Q: The target is ubiquitin-like protein 5, with this sequence: IDLRKEMIEVNCIDRLGKMTKVRCSESDTIGDLKELVADQVGTSAERIILKKWYTVFKDHICLRDYEITHLFEIEIYYK

The starting antibody Fv, numbered sequentially along each chain, is: VH: QVQLVQSGGGLVKPGGSLRLSCAASGFNLEYFPMSWIRQAPGKGLEWVSDINDDGDDIEYADFVKGRLTISRDNVKNSMYLHMNSLRVEDTAVYYCARNSFSGLVWGQGTLVTVSA VL: EIVMTQSPGTLSLSPGETATLSCRASQMDENIKAAWYQQRRGQAPRLLIYGTSNRDTDTPDRFRGSGSGTDFILTISRLEPEDFAVYYCQYRSSGTFTFGQGTKLEIK

This is the structural model for those sequences.
């Protein structure tokens, strides 16, 4: 366990307004976050698109690099 | 620390050209959309242009009329404003800004003076 | 084409007092969020408040943002000398944003 890992909660909201709260680390990638979301909503991670406004988050970039912080609202779209 | 350092301003005659530069440090420019905003002496903030993270979605204010061109070089971690056909009314401090989801992160500003 | 209108244009107060600055968007939008920036004389603007009510990292807790719908408020309690500056609100929605015209907070 990496004790320097900072845990945050991200609020993932779909087009119907359904909220999924996901506990993750700032060091996780967007790809890692997609896996966590997929487990909770019952789909595969590759079918998930995570966005904020007109920005489509890229899988290999860490949450910290996008400055995604605790209680950040992310939009879920499905392929 | 997140920082935007600007350069390239100065005094130019009407009809002249300048290139403004904005160098990012402490973050990767490629993750964020960027903006140019200007402020004429004693006036408020006026949006000039936006460019998305990949550089393929660009918007300009109507007053630009093709005279100003925004660009970015993500390898150099920099953004530019190419200014042509400058007019006296373009006199302003020009700010570059990172368009973060929480809000704008501002550079220090670069004065452009257009005077005969 | 959202216009942000700030009021008052100028607010004259003394240190220690409480300032209330208003910002109104010209159209109703379900998820309107506002940001607030402070600009001291001769300096670039800096972010104070984002998402209507969240303080940026370096923003003192005497700065409080609130609002909903089209109406947004910045409240500055226990004014310090350094708080006398120009304040801009910014409308942010789906990548679109505009600035209000500013409110000058000046020392009485």
């Amino acid at each position: 366990i990496d004790l320097r890992k900072e845990m945050i909660e991200v609020n993932c909201i779909d087009r119907l307004g359904k909220m999924t709260k996901v506990r993750c680390s700032e060091s996780d990638t967007i790809g890692d976050l997609k896996e966590l979301v997929a487990d909770q909503v019952g789909t595969s991670a590759e079918r998930i698109i995570l966005k904020k406004w007109y920005t489509v988050f890229k899988d290999h970039i860490c949450l910290r690099d996008y400055e995604i912080t605790h209680l950040f609202e992310i939009e879920i779209y499905y392929k | 620390q997140v920082q935007l350092v600007q350069s390239g301003g100065g005094l130019v005659k009407p009809g002249g050209s300048l290139r403004l530069s904005c160098a990012a440090s402490g973050f990767n420019l490629e993750y964020f959309p960027m903006s140019w905003i200007r402020q004429a002496p004693g006036k408020g903030l006026e949006w000039v242009s936006d460019i998305n993270d990949d550089g393929d979605d660009i918007e300009y204010a109507d007053f630009v009329k093709g005279r100003l061109t925004i660009s970015r070089d993500n390898v150099k971690n920099s953004m530019y404003l190419h200014m042509n056909s400058l007019r006296v009314e373009d006199t302003a401090v020009y700010y570059c800004a990172r368009n973060s989801f929480s809000g704008l992160v501002w550079g220090q500003g670069t004065l452009v003076t257009v005077s005969a | 084409e959202i216009v942000m209108t700030q009021s008052p244009g100028t607010l004259s107060l003394s240190p220690g007092e409480t300032a209330t600055l208003s910002c109104r968007a010209s159209q109703m939008d379900e998820n309107i969020k506002a940001a607030w920036y402070q600009q001291r004389r001769g300096q670039a603007p800096r972010l104070l408040i984002y998402g209507t009510s969240n303080r940026d990292t370096d923003t003192p807790d005497r700065f409080r943002g609130s609002g909903s719908g089209t109406d947004f408020i910045l409240t500055i309690s226990r004014l310090e000398p350094e708080d006398f500056a120009v304040y801009y609100c910014q409308y942010r929605s789906s990548g679109t944003f505009t600035f209000g015209q500013g409110t000058k907070l000046e020392i009485k």

A: All structures and binding outcomes here are computed predictions, not laboratory measurements.

Q: Does threonine in place of heavy-chain Phe32, with tyrosine in place of heavy-chain Phe101, compromise recognition of the target?

A: Yes, predicted recognition suffers. Phe32 originally rests against target Tyr66 and Glu67, while Phe101 nestles among target Lys52, Trp53, Thr55, Phe57 and Phe72. The variant cannot be placed reliably on the target, so its contacts are unknown and neither mutation can be singled out.

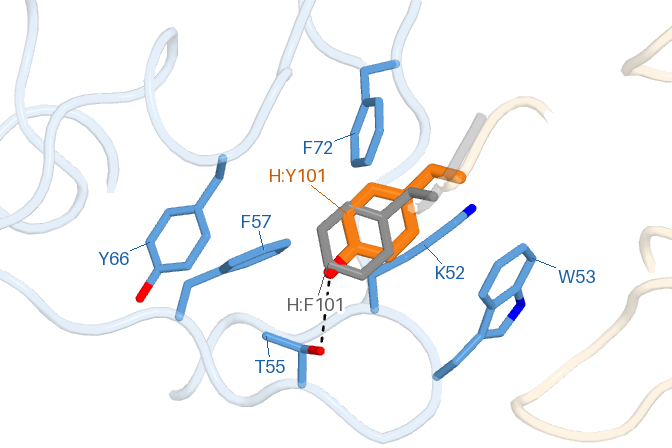
Tyrosine in place of heavy-chain Phe101, with the old side chain gray, the new one orange, and target residues including Trp53, Phe57 and Phe72 blue. Dashes in these pictures mark polar contacts in a single prediction; a bond that most other predictions lack is treated as absent in the text.

Q: Are aspartate, serine and leucine in place of heavy-chain Tyr31, Asp54 and Phe101 an upgrade?

A: No, they are a large predicted downgrade, with no dependable binding arrangement. The round removes the ring lying against target Ile61, Asp65 and Tyr66, an acid paired with target Lys58, and the ring beside target Trp53. Any of these losses could matter.

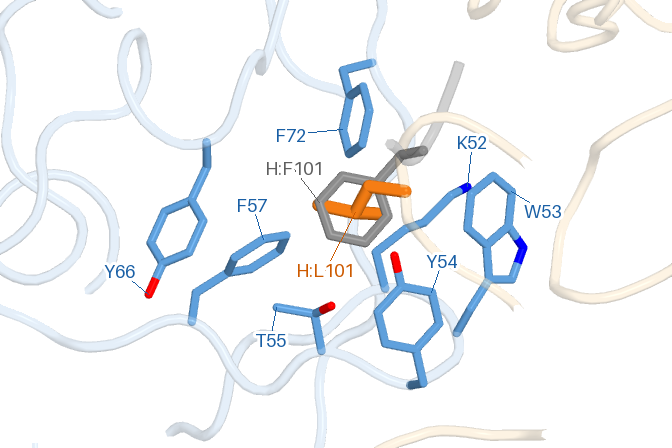
Leucine in place of heavy-chain Phe101, near target Trp53, Phe57 and Phe72.

Q: Is phenylalanine in place of heavy-chain Tyr31, with histidine in place of heavy-chain Arg98, a gain, a loss or neutral?

A: A predicted loss. Phe31 keeps the contacts with target Ile61, Asp65 and Tyr66, but His98 gives up arginine's salt bridge to target Glu67 and finds no lasting partner. That is the likelier cause, since histidine is shorter and mostly uncharged.

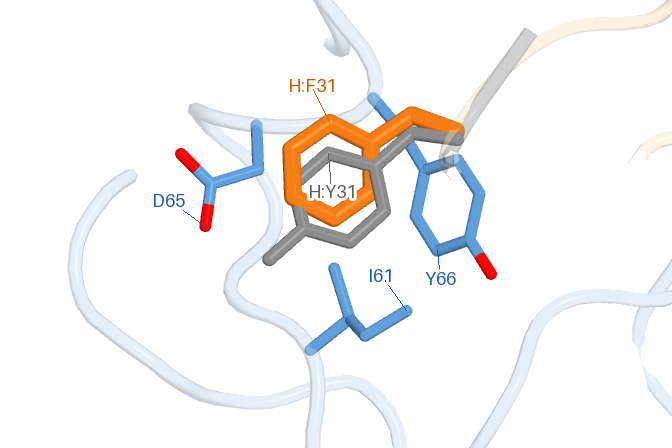
Phenylalanine in place of heavy-chain Tyr31, beside target Ile61, Asp65 and Tyr66.

Q: Does recognition suffer with tyrosine in place of heavy-chain Phe32 and methionine in place of light-chain Gly95?

A: Yes, predicted recognition falls sharply. Beforehand, Phe32 meets target Tyr66 and Glu67, and Gly95 in CDR-L3 just grazes target Tyr54. The added hydroxyl or the methionine's bulk might be hard to accommodate, but there is no trustworthy model of the new complex to show it.

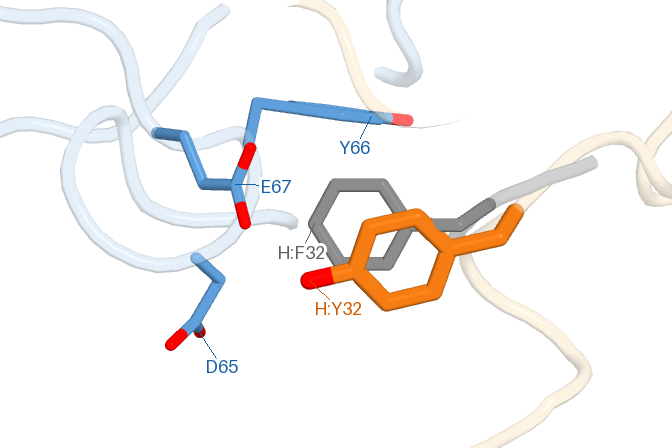
Tyrosine in place of heavy-chain Phe32, beside target Asp65, Tyr66 and Glu67.

Q: Is valine in place of heavy-chain Phe32, with glutamate in place of light-chain Ser94, an upgrade?

A: No, it is a modelled downgrade, so the starting sequence remains the working design. Valine loses the ring's hold on target Tyr66 and Glu67. Where serine brushes target Trp53 and Tyr54, Glu94 leans on that tryptophan but approaches the like charge of target Glu75. Lost packing or repulsion may outweigh a new hydrogen bond from heavy-chain Ser100 to target Glu67.

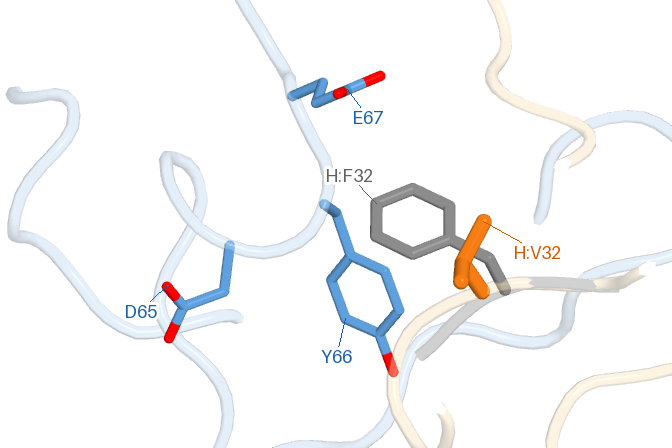
Valine in place of heavy-chain Phe32, near target Asp65, Tyr66 and Glu67.

Q: How would you label histidine in place of heavy-chain Ser100, with tyrosine in place of heavy-chain Phe101?

A: A predicted gain, and both CDR-H3 mutations enter the working design. Ser100 has no stable partner, whereas His100 hydrogen-bonds to the target backbone at Tyr66 and Glu67 and lies against the latter. Tyr101 still meets target Lys52, Trp53 and Phe72, and heavy-chain Asp50 and Asn52 now reach target Tyr54. Histidine's longer reach plausibly helps, although its effect is not isolated.

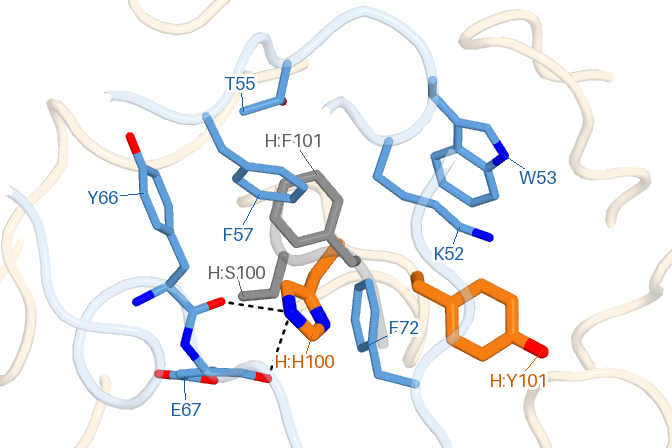
Histidine and tyrosine in place of heavy-chain Ser100 and Phe101, near target Trp53, Tyr66, Glu67 and Phe72.

Q: Do asparagine, tyrosine and glutamate in place of heavy-chain Tyr31, Asp53 and Asp54, plus tyrosine in place of light-chain Gly95, compromise recognition?

A: Yes, severely in the prediction. This alters both CDR-H2 aspartates that pair with target Lys58, removes the ring against target Ile61, Asp65 and Tyr66, and adds bulk near target Trp53 and Tyr54. No reliable placement emerges, and the four effects cannot be separated.

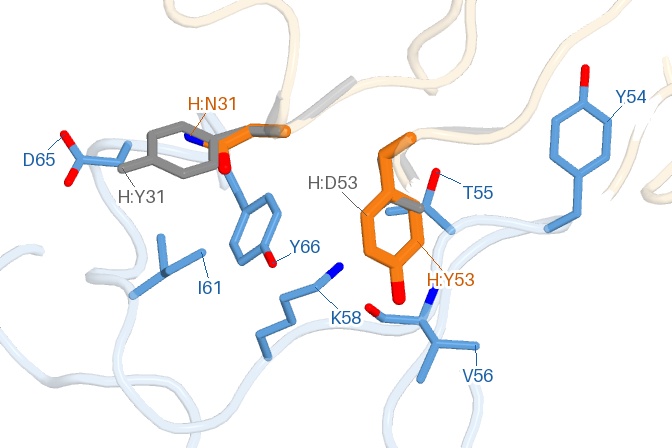
Asparagine and tyrosine in place of heavy-chain Tyr31 and Asp53, overlaid on the earlier design's pose near target Lys58, Ile61 and Tyr66.

Q: Does glutamine in place of heavy-chain Tyr31, with glutamate in place of heavy-chain Asp57, improve on the working design?

A: No, it is a steep computed downgrade that leaves the binding geometry uncertain. Asp57 only skims target Tyr54, while Tyr31 covers target Ile61, Asp65 and Tyr66. A polar amide may suit that partly hydrophobic patch poorly, though the glutamate could also contribute.

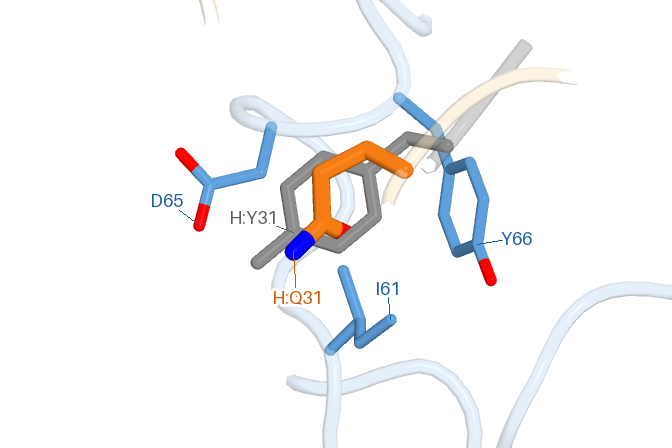
Glutamine in place of heavy-chain Tyr31, beside target Ile61, Asp65 and Tyr66.

Q: Take alanine and tryptophan in place of heavy-chain Tyr31 and Phe32, with aspartate and glutamate in place of light-chain Ile32 and Ser94. Gain, loss or neutral?

A: A modelled gain, and all four carry forward. In the heavy chain, Ala31 still touches target Ile61 and Tyr66, so a ring is not essential there, and Trp32 retains target Tyr66 and Glu67. Light-chain Glu94 settles against target Tyr54, which serine only brushes, while light-chain position 32 stays without a lasting contact.

The antibody also shifts. Heavy-chain Asn28 and Glu30 gain hydrogen bonds to target Asp65 and His60 respectively, while heavy-chain Pro33 and Asp50 leave target Tyr54. The credit belongs to the combination.

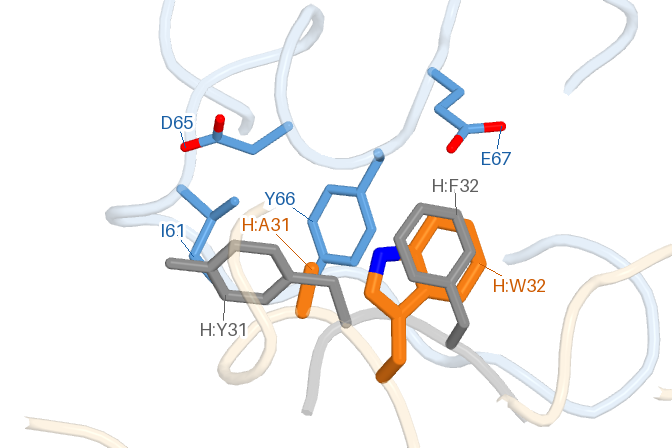
Alanine and tryptophan in place of heavy-chain Tyr31 and Phe32, beside target Ile61, Asp65, Tyr66 and Glu67.

Q: Does threonine in place of heavy-chain Asp54, with phenylalanine in place of light-chain Ser93, compromise recognition?

A: Yes, binding is expected to weaken. Neutral threonine loses the salt bridge to target Lys58, and the one from heavy-chain Asp53 goes too. Light-chain Phe93 lacks serine's faint contact with target Tyr54, from which light-chain Glu94 also withdraws. Heavy-chain Ala31 picks up target Asp65, but the lost charge pairing probably matters more.

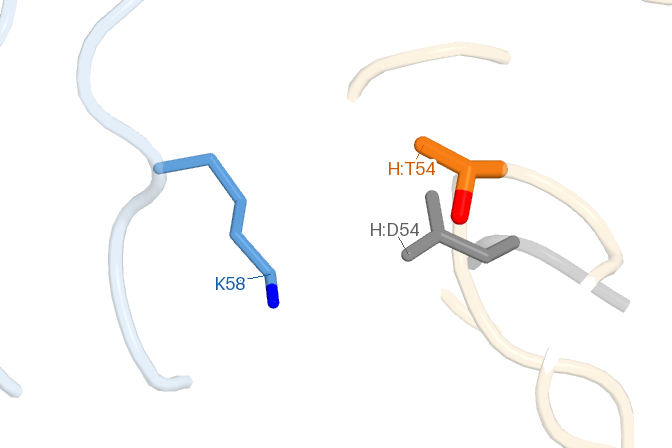
Threonine in place of heavy-chain Asp54, near target Lys58.

Q: Is glycine in place of heavy-chain Pro33, with valine in place of light-chain Ala34, an upgrade?

A: Yes, a predicted upgrade, and both join the working design. Neither position consistently touches the target before or after, so contacts do not explain it. Altered loop flexibility or internal packing is only a possibility.

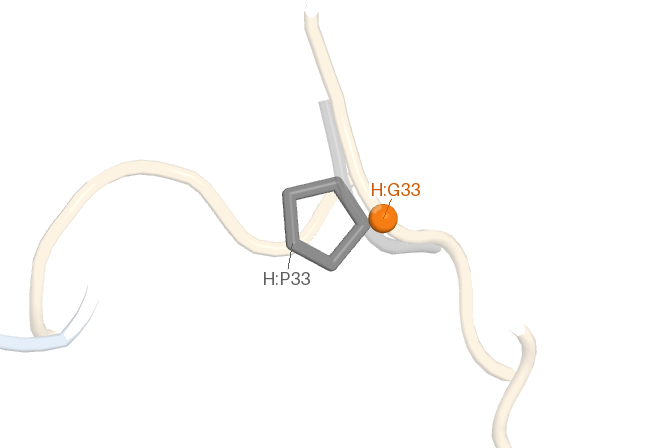
Glycine in place of heavy-chain Pro33, with no target residue close enough to draw.

Q: Which label fits leucine in place of heavy-chain Tyr101, with tyrosine in place of light-chain Ser93?

A: A computed loss. In the working design, Tyr101 fits among target Lys52, Trp53, Thr55, Phe57 and Phe72 and hydrogen-bonds to the backbone of target Tyr66. Leucine keeps only target Trp53. Light-chain position 93 grazes target Tyr54 either way, which points toward the missing ring and hydroxyl at heavy-chain position 101.

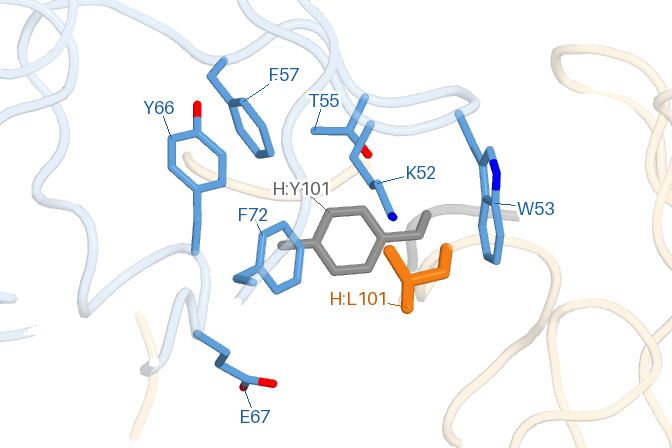
Leucine in place of heavy-chain Tyr101, near target Trp53, Phe57, Tyr66 and Phe72.

Q: Is recognition compromised by tryptophan, leucine and phenylalanine in place of heavy-chain Asp54, Arg98 and Tyr101, plus serine in place of light-chain Gly51?

A: Yes, predicted recognition is far poorer. The heavy chain loses charges that pair with target Lys58 and Glu67, along with the hydroxyl near target Tyr66. Light-chain Gly51 has only a marginal contact with target Trp53. The polar losses are reasonable suspects, but the new complex is too uncertain to interpret.

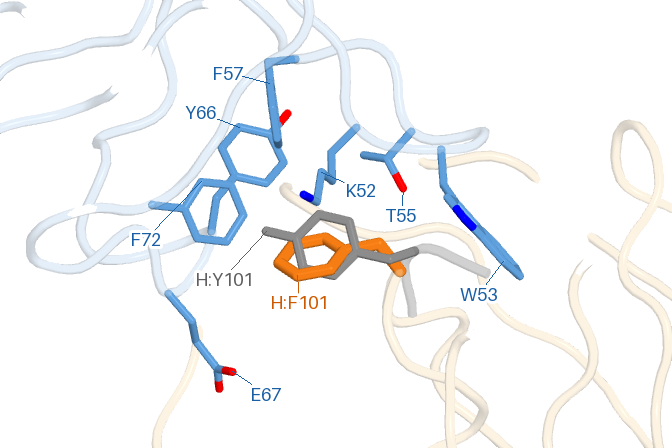
Phenylalanine in place of heavy-chain Tyr101, near target Trp53, Tyr66 and Phe72.

Q: Is asparagine in place of heavy-chain Tyr101, with methionine in place of light-chain Arg92, a step up?

A: No, it is a large predicted step down. Asn101 touches target Lys52 and Trp53 and hydrogen-bonds to that lysine's backbone, but abandons target Thr55, Phe57, Tyr66 and Phe72. Met92 rests on target Tyr54 without Arg92's backbone hydrogen bond to it. Heavy-chain His100 gains such a bond, yet the new polar contacts apparently cannot make up for the losses.

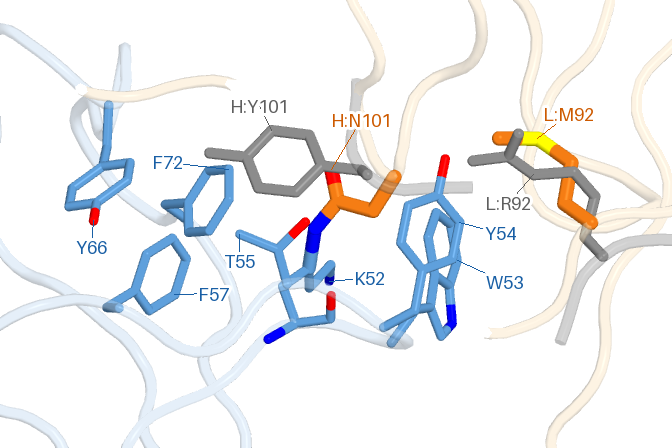
Asparagine in place of heavy-chain Tyr101 and methionine in place of light-chain Arg92, near target Lys52, Trp53 and Tyr54.

Q: Are tyrosine in place of heavy-chain Gly103 and threonine and tryptophan in place of light-chain Ser93 and Phe97 a gain, a loss or neutral?

A: A predicted gain, and all three are kept. Heavy-chain position 103 and light-chain position 97 have no persistent target contact before or after, and Thr93, like serine, only skims target Tyr54. The benefit may be indirect: light-chain Asn31 and Arg92 now press against target Trp53. Meanwhile, heavy-chain His100 trades its hydrogen bond to target Glu67 for packing, and heavy-chain Asn28 stops resting on target Asp65.

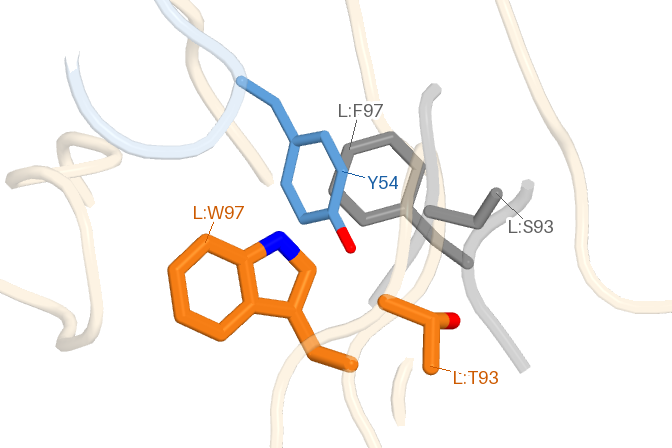
Threonine and tryptophan in place of light-chain Ser93 and Phe97, with target Tyr54.

Q: Which design is best overall?

A: This last working design, which is predicted to bind far better than the start and has a confidently modelled interface: VH: QVQLVQSGGGLVKPGGSLRLSCAASGFNLEAWGMSWIRQAPGKGLEWVSDINDDGDDIEYADFVKGRLTISRDNVKNSMYLHMNSLRVEDTAVYYCARNHYSYLVWGQGTLVTVSA VL: EIVMTQSPGTLSLSPGETATLSCRASQMDENDKVAWYQQRRGQAPRLLIYGTSNRDTDTPDRFRGSGSGTDFILTISRLEPEDFAVYYCQYRTEGTWTFGQGTKLEIK

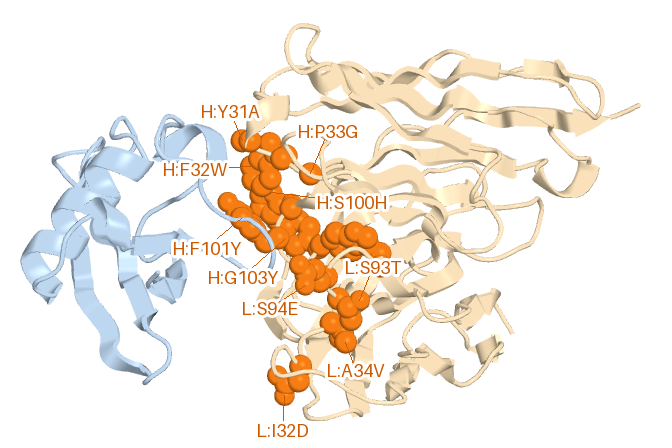
The whole final complex, with the target pale blue, the binder pale orange and side chains that differ from the start as orange spheres.

Q: What does this target want from a binder?

A: The predictions favor an aromatic core flanked by charge pairs. In the heavy chain, that means tyrosine at 101 among target Trp53, Phe57 and Phe72, tryptophan at 32 against target Tyr66 and Glu67, and histidine at 100 beside that glutamate. Heavy-chain Arg98 pairs with target Glu67, and heavy-chain Asp53 and Asp54 with target Lys58. Alanine suffices at heavy-chain 31 alongside the tryptophan, while heavy-chain Glu30 reaches target His60. Light-chain Asn31, Lys33, Arg92 and Glu94 together cover target Trp53 and Tyr54.

The predictions disfavor removing those salt bridges, putting non-aromatic residues at heavy-chain 32 or 101, placing aspartate or an amide at heavy-chain 31, and adding bulk at light-chain Gly95. Every round combines mutations, so each of these preferences remains an inference.